The binder covers a patch of EthD, a bacterial ethyl tert-butyl ether degradation protein, where helices lie beside strands and a short loop. Methionine, leucine, valine and isoleucine side chains make much of this surface oily, with charged and polar residues around them.

Target sequence: MPKLIVLYPQPANVATFEQRYRSEHAPMVVQKVPGLKKFLAAQVLGTPAGAAPYQRVAELYFDSMESLQAAMTSEGGKATVAHAMEISTGGPPIVLIAEDDKAV

Starting design, an 84-residue minibinder: QNKLKKRLRKYARRLIKKLSKEYGVDSELAEEVIEIIDELIDEMDSDGFSEATAMFMLQLAIAILIIYLAKKKKKKKKKKKKKK

Predicted starting complex, target first:
Amino acid sequence: MPKLIVLYPQPANVATFEQRYRSEHAPMVVQKVPGLKKFLAAQVLGTPAGAAPYQRVAELYFDSMESLQAAMTSEGGKATVAHAMEISTGGPPIVLIAEDDKAV
Amino acid sequence: QNKLKKRLRKYARRLIKKLSKEYGVDSELAEEVIEIIDELIDEMDSDGFSEATAMFMLQLAIAILIIYLAKKKKKKKKKKKKKK
């Protein structure tokens, strides 16, 4: 399954970012991203070397690259991307386009 | 408005060229990407997004499309001149 991995740089204010992420952004992803098959979101707790450069990581799964493309250009997808930019006060989110191994 | 669209098209073409080279997408497929992205730019112009948000959307859409094309039936061809 193809997926988007979204990394949010450390925000200017963690509490504000977390409040908006949980109350506004995560519900928006679920409600507005068409064709979304699975949504995982996690707070980053740290690294073995100390604090991480990211506050949150999210994974958005789709059935195909075509579905992923359609989702991200849809009205709901554009609204969700715009909201991610708005709340990510540490800079634009980092996006990785990835694919899970078929059988591990 | 017309200036924003012109800047977005310039940015998109530069990014498409960069990513096509990086992922091994030939110029014919890159032209298809340009056409698709030009339509997206026209849509965003009417949606009223900030330039920063529009550029981020373009980065995402371009990367997804180019990576898809790079994975889809990449032919193992020796580089041949297509111009004569």
């Amino acid at each position: 399954m193809p997926k988007l991995i979204v990394l949010y740089p450390q925000p200017a204010n963690v509490a504000t970012f977390e409040q908006r992420y949980r109350s506004e952004h995560a519900p928006m992803v679920v409600q507005k991203v068409p064709g979304l098959k699975k949504f995982l979101a996690a707070q980053v707790l740290g690294t073995p070397a100390g604090a991480a450069p990211y506050q949150r990581v999210a994974e958005l799964y789709f059935d195909s690259m075509e579905s992923l493309q359609a989702a991200m250009t849809s009205e709901g997808g554009k609204a969700t991307v715009a909201h991610a930019m708005e709340i990510s006060t540490g800079g634009p989110p980092i996006v990785l386009i990835a694919e899970d191994d078929k059988a591990v | 408005q017309n200036k924003l669209k012109k800047r977005l098209r310039k940015y998109a073409r530069r990014l498409i060229k960069k990513l096509s080279k990086e992922y091994g997408v030939d110029s014919e497929l890159a032209e298809e990407v340009i056409e698709i992205i030009d339509e997206l730019i026209d849509e965003m112009d009417s949606d009223g997004f900030s330039e920063a948000t529009a550029m981020f959307m373009l980065q995402l859409a371009i990367a997804i499309l180019i990576i898809y094309l790079a994975k889809k039936k990449k032919k193992k061809k020796k580089k041949k001149k297509k111009k004569k």

The binder meets the patch mainly with its third helix, helped by its second helix and the loop between them. All structures and outcomes here are a model's predictions, with no lab measurement behind them.

Problem: What does I41V, in the binder's second helix, do to the starting design?

Solution: Predicted binding is about the same. Neither isoleucine nor valine makes steady contact with the target here, so removing a methyl group has little to disturb. The change is not kept.

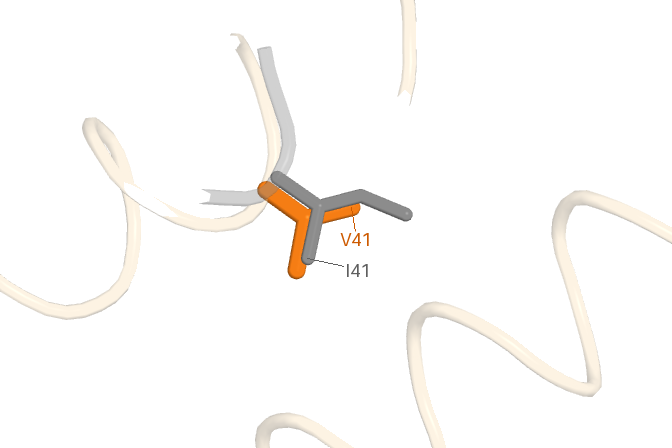
I41V, with no target residue near enough to draw; close-ups show the old side chain in gray, the new one in orange and target residues in blue. Throughout, dashed lines are the polar contacts of just the one model drawn; the description keeps to bonds found in a majority of the models.

Problem: How does A63Q, in the binder's third helix, fare?

Solution: It comes out far behind the starting design in the prediction. The alanine only grazes the target's I97, and with glutamine the model cannot place the binder confidently. A longer, polar side chain may have no room beside this oily strand residue. A63 stays.

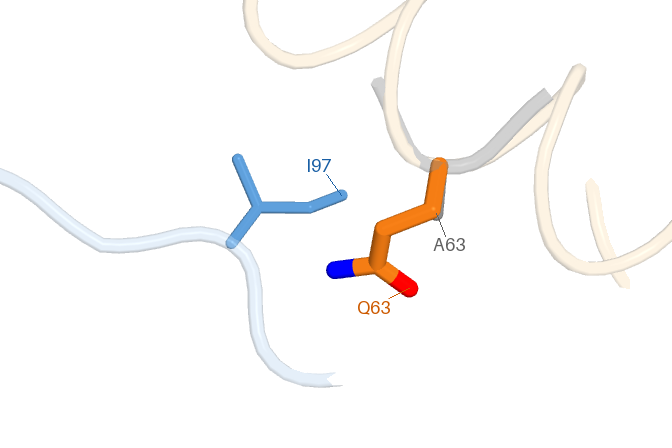
A63Q beside the target's I97.

Problem: What happens with L60W, a turn earlier on the same helix?

Solution: The mutant is predicted to bind more weakly. Leucine rests against the target's M72 and V95, whereas tryptophan keeps V95 and trades M72 for L4. The binder's Y68 also loses its hydrogen bond to the target's E66, suggesting that the large ring shifts the fit farther along the helix. The change is dropped.

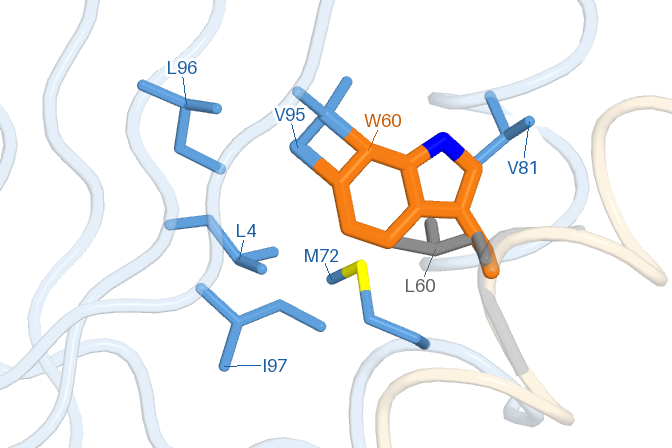
L60W among the target's L4, M72, V81, V95 and I97.

Problem: What is the effect of I64Y, in the middle of the third helix?

Solution: Predicted binding is far weaker. Isoleucine nestles among the target's L68, Q69, M72 and I97, bridging a helix and a strand. With tyrosine, no reliable arrangement of the complex emerges. The long ring and its hydroxyl probably do not fit this mostly oily space, and I64 stays.

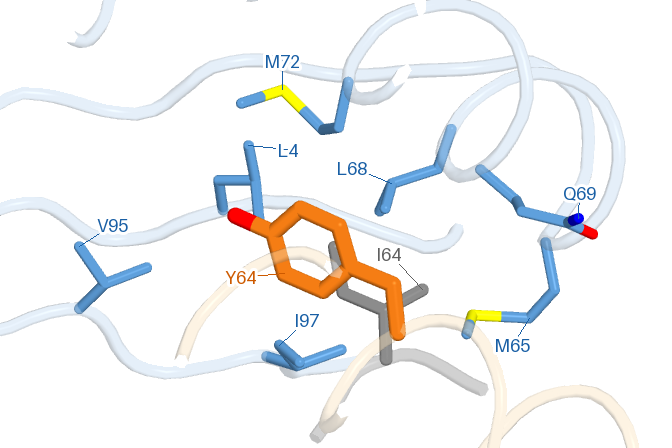
I64Y with the target's L68, Q69, M72 and I97.

Problem: How does the binder respond to L60F?

Solution: This mutant scores below the starting design. Phenylalanine lies against the target's L4, V81 and V95 but, like tryptophan, gives up M72. Reaching additional oily residues does not guarantee a better fit, and a flat ring may suit this space less well than flexible, branched leucine, which is retained.

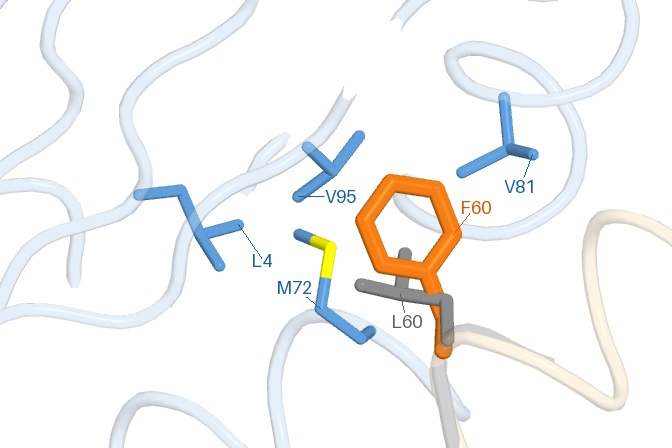
L60F with the target's L4, M72, V81 and V95.

Problem: What does I64N do in the third helix?

Solution: The mutant is predicted to bind far more weakly, and its placement on the target becomes uncertain. Asparagine is similar in size to isoleucine, so polarity is the likelier trouble. Its amide would have to shed water among the target's L68, M72 and I97, whose side chains offer little hydrogen bonding in return. It is discarded.

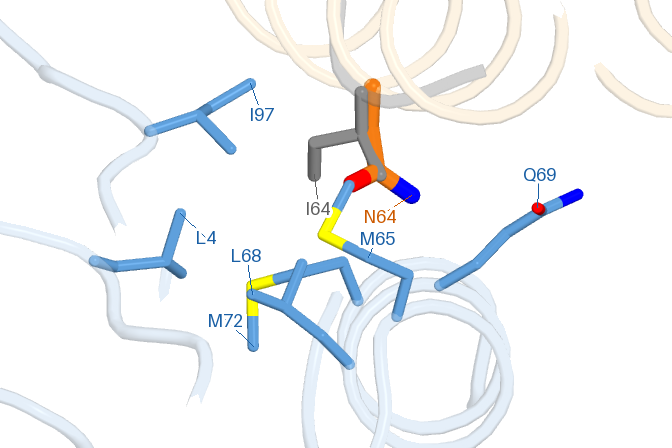
I64N near the target's L68, Q69, M72 and I97.

Problem: How does M57Y, early in the third helix, compare with the starting design?

Solution: Predicted binding is stronger. Methionine lies against the target's K78, V81 and A82. Tyrosine keeps the first two and adds a hydrogen bond to the backbone of the target's M72. A ring that packs while its hydroxyl finds a partner plausibly explains the gain.

Elsewhere, the binder's K71 gains contact with the target's M65, while the binder's L60 leaves M72 and its Y68 loses the bond to E66. Those two losses are evidently affordable here. This mutant becomes the best design so far.

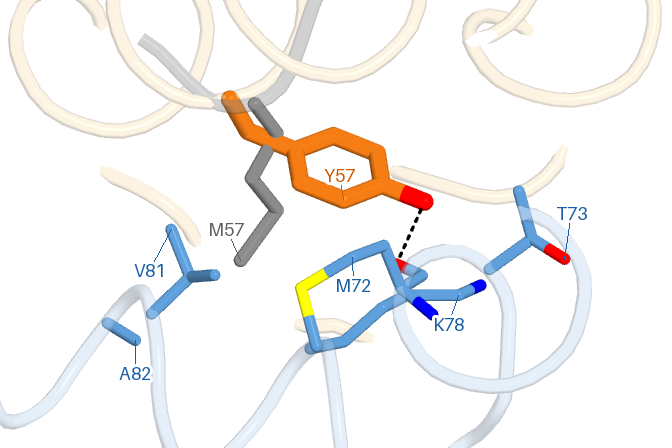
M57Y with the target's M72, K78, V81 and A82.

Problem: With Y57 in place, what comes of I64F?

Solution: It scores far below the best design so far. Phenylalanine still meets the target's L68, M72 and I97 but loses Q69. The binder's L60 picks up the target's V81 and its Y68 regains the bond to E66, while its K71 leaves M65. These modest shifts do not explain so large a drop. Since both rings tried at position 64 fare badly, bulk is a likely cause. The change is rejected.

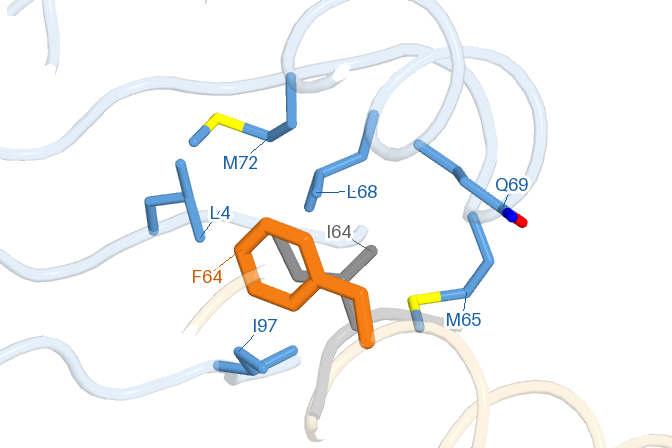
I64F among the target's L68, Q69, M72 and I97.

Problem: How does L60Y fare in the design carrying Y57?

Solution: It comes out behind in the prediction. Leucine and tyrosine both rest on the target's V95, and the hydroxyl gains no hydrogen bond. The binder's I64 newly touches the target's L4, and its Y68 touches Q69, so lost contacts are not the explanation. All three aromatic replacements trail leucine, which points to a shape preference. L60 remains.

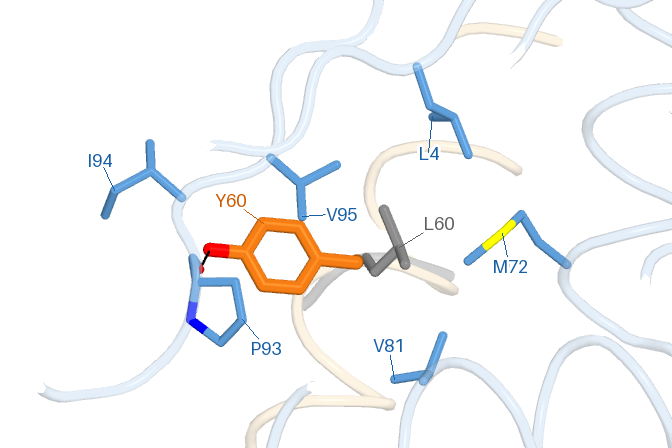
L60Y near the target's V81, P93 and V95.

Problem: What does L19R, in the binder's first helix, do?

Solution: The mutant is predicted to bind more tightly. Neither side chain has steady contact with the target, yet the third helix gains contacts: the binder's L60 with the target's V81, L65 with T73, and Y68 with Q69. Arginine may influence how the binder's helices settle, though the contacts do not show how. L19R joins M57Y in the best design so far.

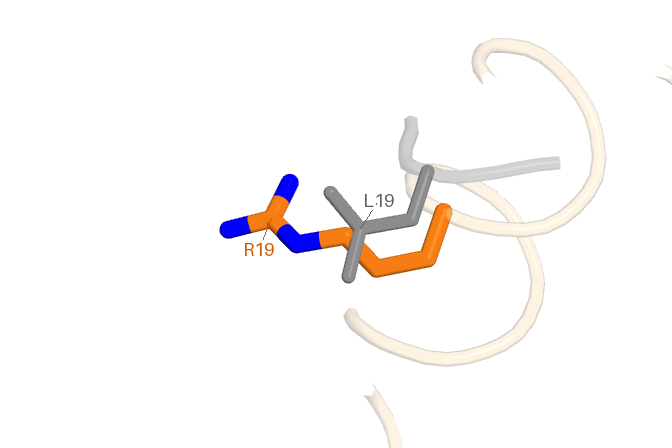
L19R, with no target residue close enough to be shown.

Problem: What happens when I64K and Y68V are made together in the third helix?

Solution: Predicted binding is far weaker, and the model finds no convincing way to seat the binder. Lysine brings a charge to the space among the target's L68, Q69, M72 and I97. Valine removes the ring that covers the target's M65, E66 and Q69. Either could be costly, but their effects cannot be separated, and neither is kept.

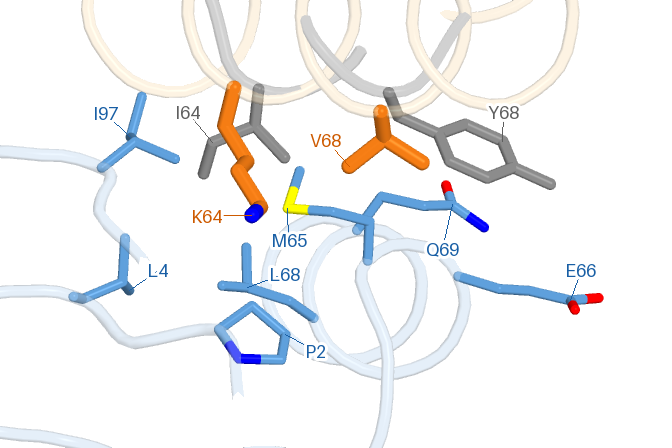
I64K and Y68V laid onto the earlier design's pose, near the target's M65, E66, L68, Q69 and I97.

Problem: How do F56E and A63R, both in the third helix, fare as a pair?

Solution: They fall far behind the best design so far in the prediction, leaving the binding arrangement unresolved. The binder's F56 had covered the target's V81, M85, P92 and P93, an oily surface ill suited to glutamate. Arginine at 63 may crowd the target's I97, as suspected for glutamine. The drop cannot be assigned to either change alone, and both are dropped.

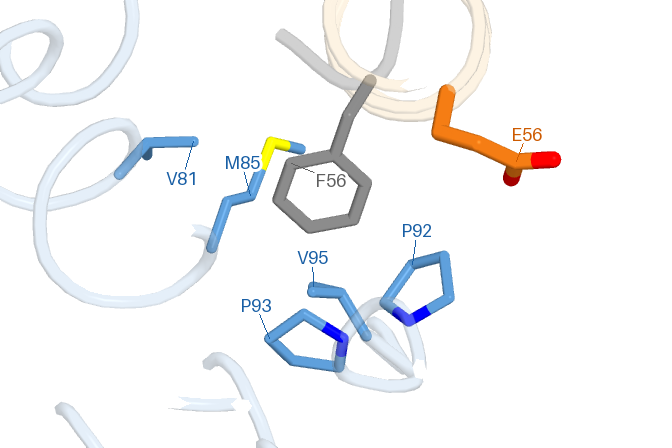
F56E with the target's V81, M85, P92, P93 and V95.

Problem: What is the effect of F49M, in the loop before the binder's third helix?

Solution: The mutant scores about level with the best design so far. Phenylalanine touches the target's K78 and A82, and methionine only K78. A flexible, nonpolar side chain seems adequate against the hydrocarbon stem of that lysine. With no clear gain, F49 stays.

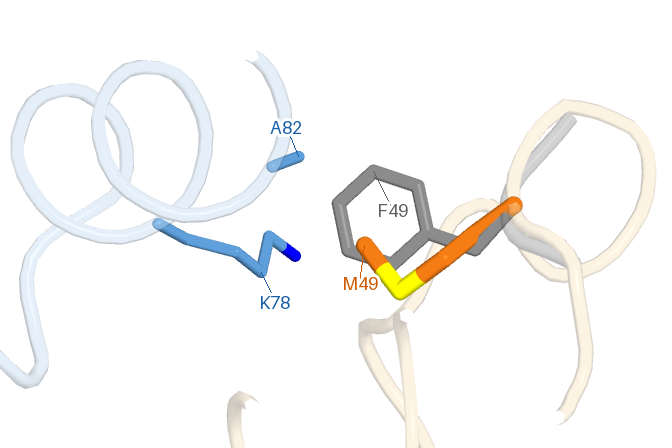
F49M beside the target's K78 and A82.

Problem: What does A52G do near the start of the third helix?

Solution: Predicted binding is essentially unchanged. Alanine and glycine both just brush the target's M85, so the methyl group appears to contribute little. Glycine usually loosens a helix, but that may matter less at its beginning. The change is not carried forward.

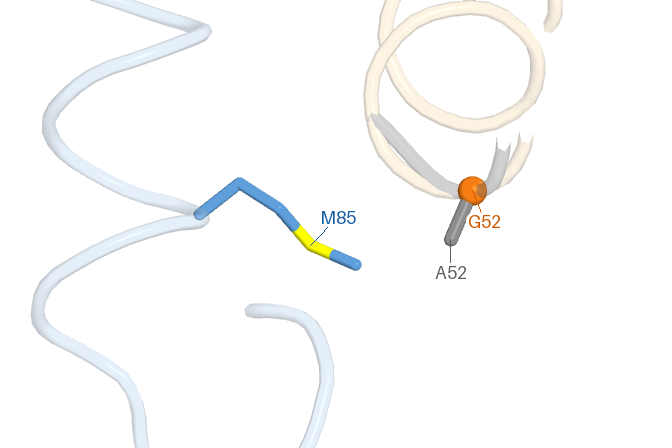
A52G next to the target's M85.

Problem: How do D47E in the second helix and I64V in the third perform together?

Solution: This mutant comes out ahead in the prediction. The binder's D47 forms a salt bridge with the target's K78 in the starting design, but by now has lost it and sits near the like-charged E75. The longer glutamate restores the bridge while remaining close to E75.

Valine keeps all of isoleucine's partners, the target's L68, Q69, M72 and I97, with one less carbon. The restored bridge or an easier fit could account for the gain, but neither change is tested alone. Both enter the best design so far.

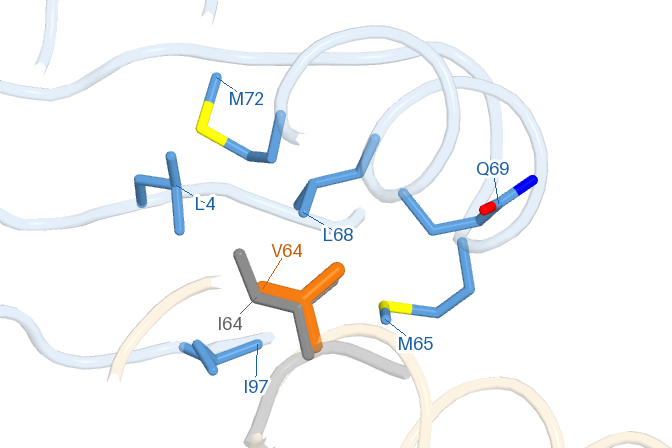
I64V among the target's L68, Q69, M72 and I97.

Problem: What comes of A52P, near the start of the third helix?

Solution: The prediction hardly moves. Proline, like alanine, makes only glancing contact with the target's M85. It disrupts the middle of a helix but is often accepted in the first turn, which may be why it is harmless here. A52 is retained.

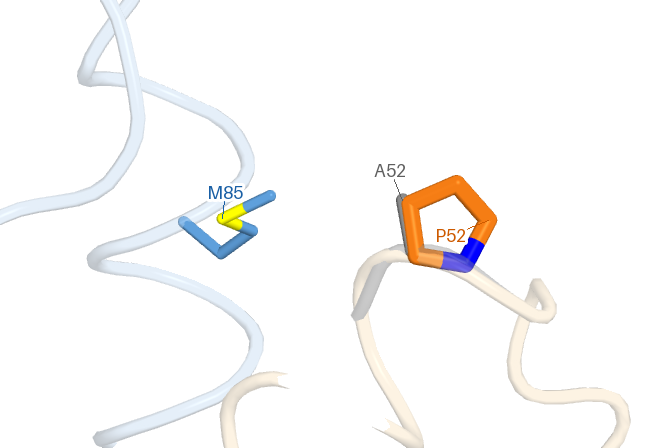
A52P alongside the target's M85.

Problem: How does F56Y, in the third helix, compare with the best design so far?

Solution: It is predicted to bind about as tightly. Tyrosine keeps the ring against the target's V81, M85, P92 and P93, loses V95, and adds a hydrogen bond to the backbone of P93. The gain and loss may cancel, so a new hydrogen bond need not bring a net benefit. F56 stays.

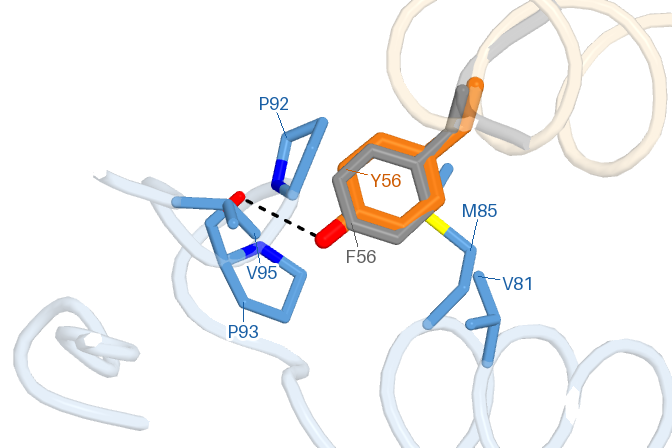
F56Y with the target's V81, M85, P92, P93 and V95.

The best design overall carries L19R, D47E, M57Y and I64V. It comes out far ahead of the starting design in the prediction, and its interface is modelled with confidence.

Final sequence: QNKLKKRLRKYARRLIKKRSKEYGVDSELAEEVIEIIDELIDEMDSEGFSEATAMFYLQLAIAVLIIYLAKKKKKKKKKKKKKK

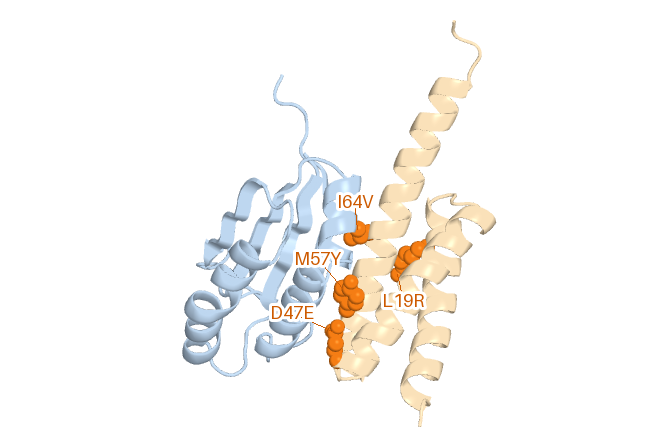
The whole final complex, with the target in pale blue, the binder in pale orange and the side chains that differ from the start as orange spheres.

Against this target, the predictions favor a helix with a closely fitted, nonpolar face. Binder position 56 suits phenylalanine or tyrosine over the target's V81, M85, P92 and P93. Position 57 favors tyrosine, which packs against K78 and V81 and bonds to the M72 backbone. Position 60 prefers leucine by V95, and position 64 takes a compact, branched isoleucine or valine among L68, Q69, M72 and I97.

Around this core, the binder's E43 and E47 pair with the target's K78, and its K71 with E99. The binder's L65, I67 and Y68 extend the packing, though their separate contributions are untested. Arginine is favored over leucine at binder position 19, apparently indirectly, while positions 41, 49 and 52 tolerate the replacements tried.

The predictions argue against aromatic rings at binder positions 60 and 64, a polar side chain at 64, and a long, polar one in place of alanine at 63. Charges in the oily center also look unfavorable, although that evidence comes only from paired changes.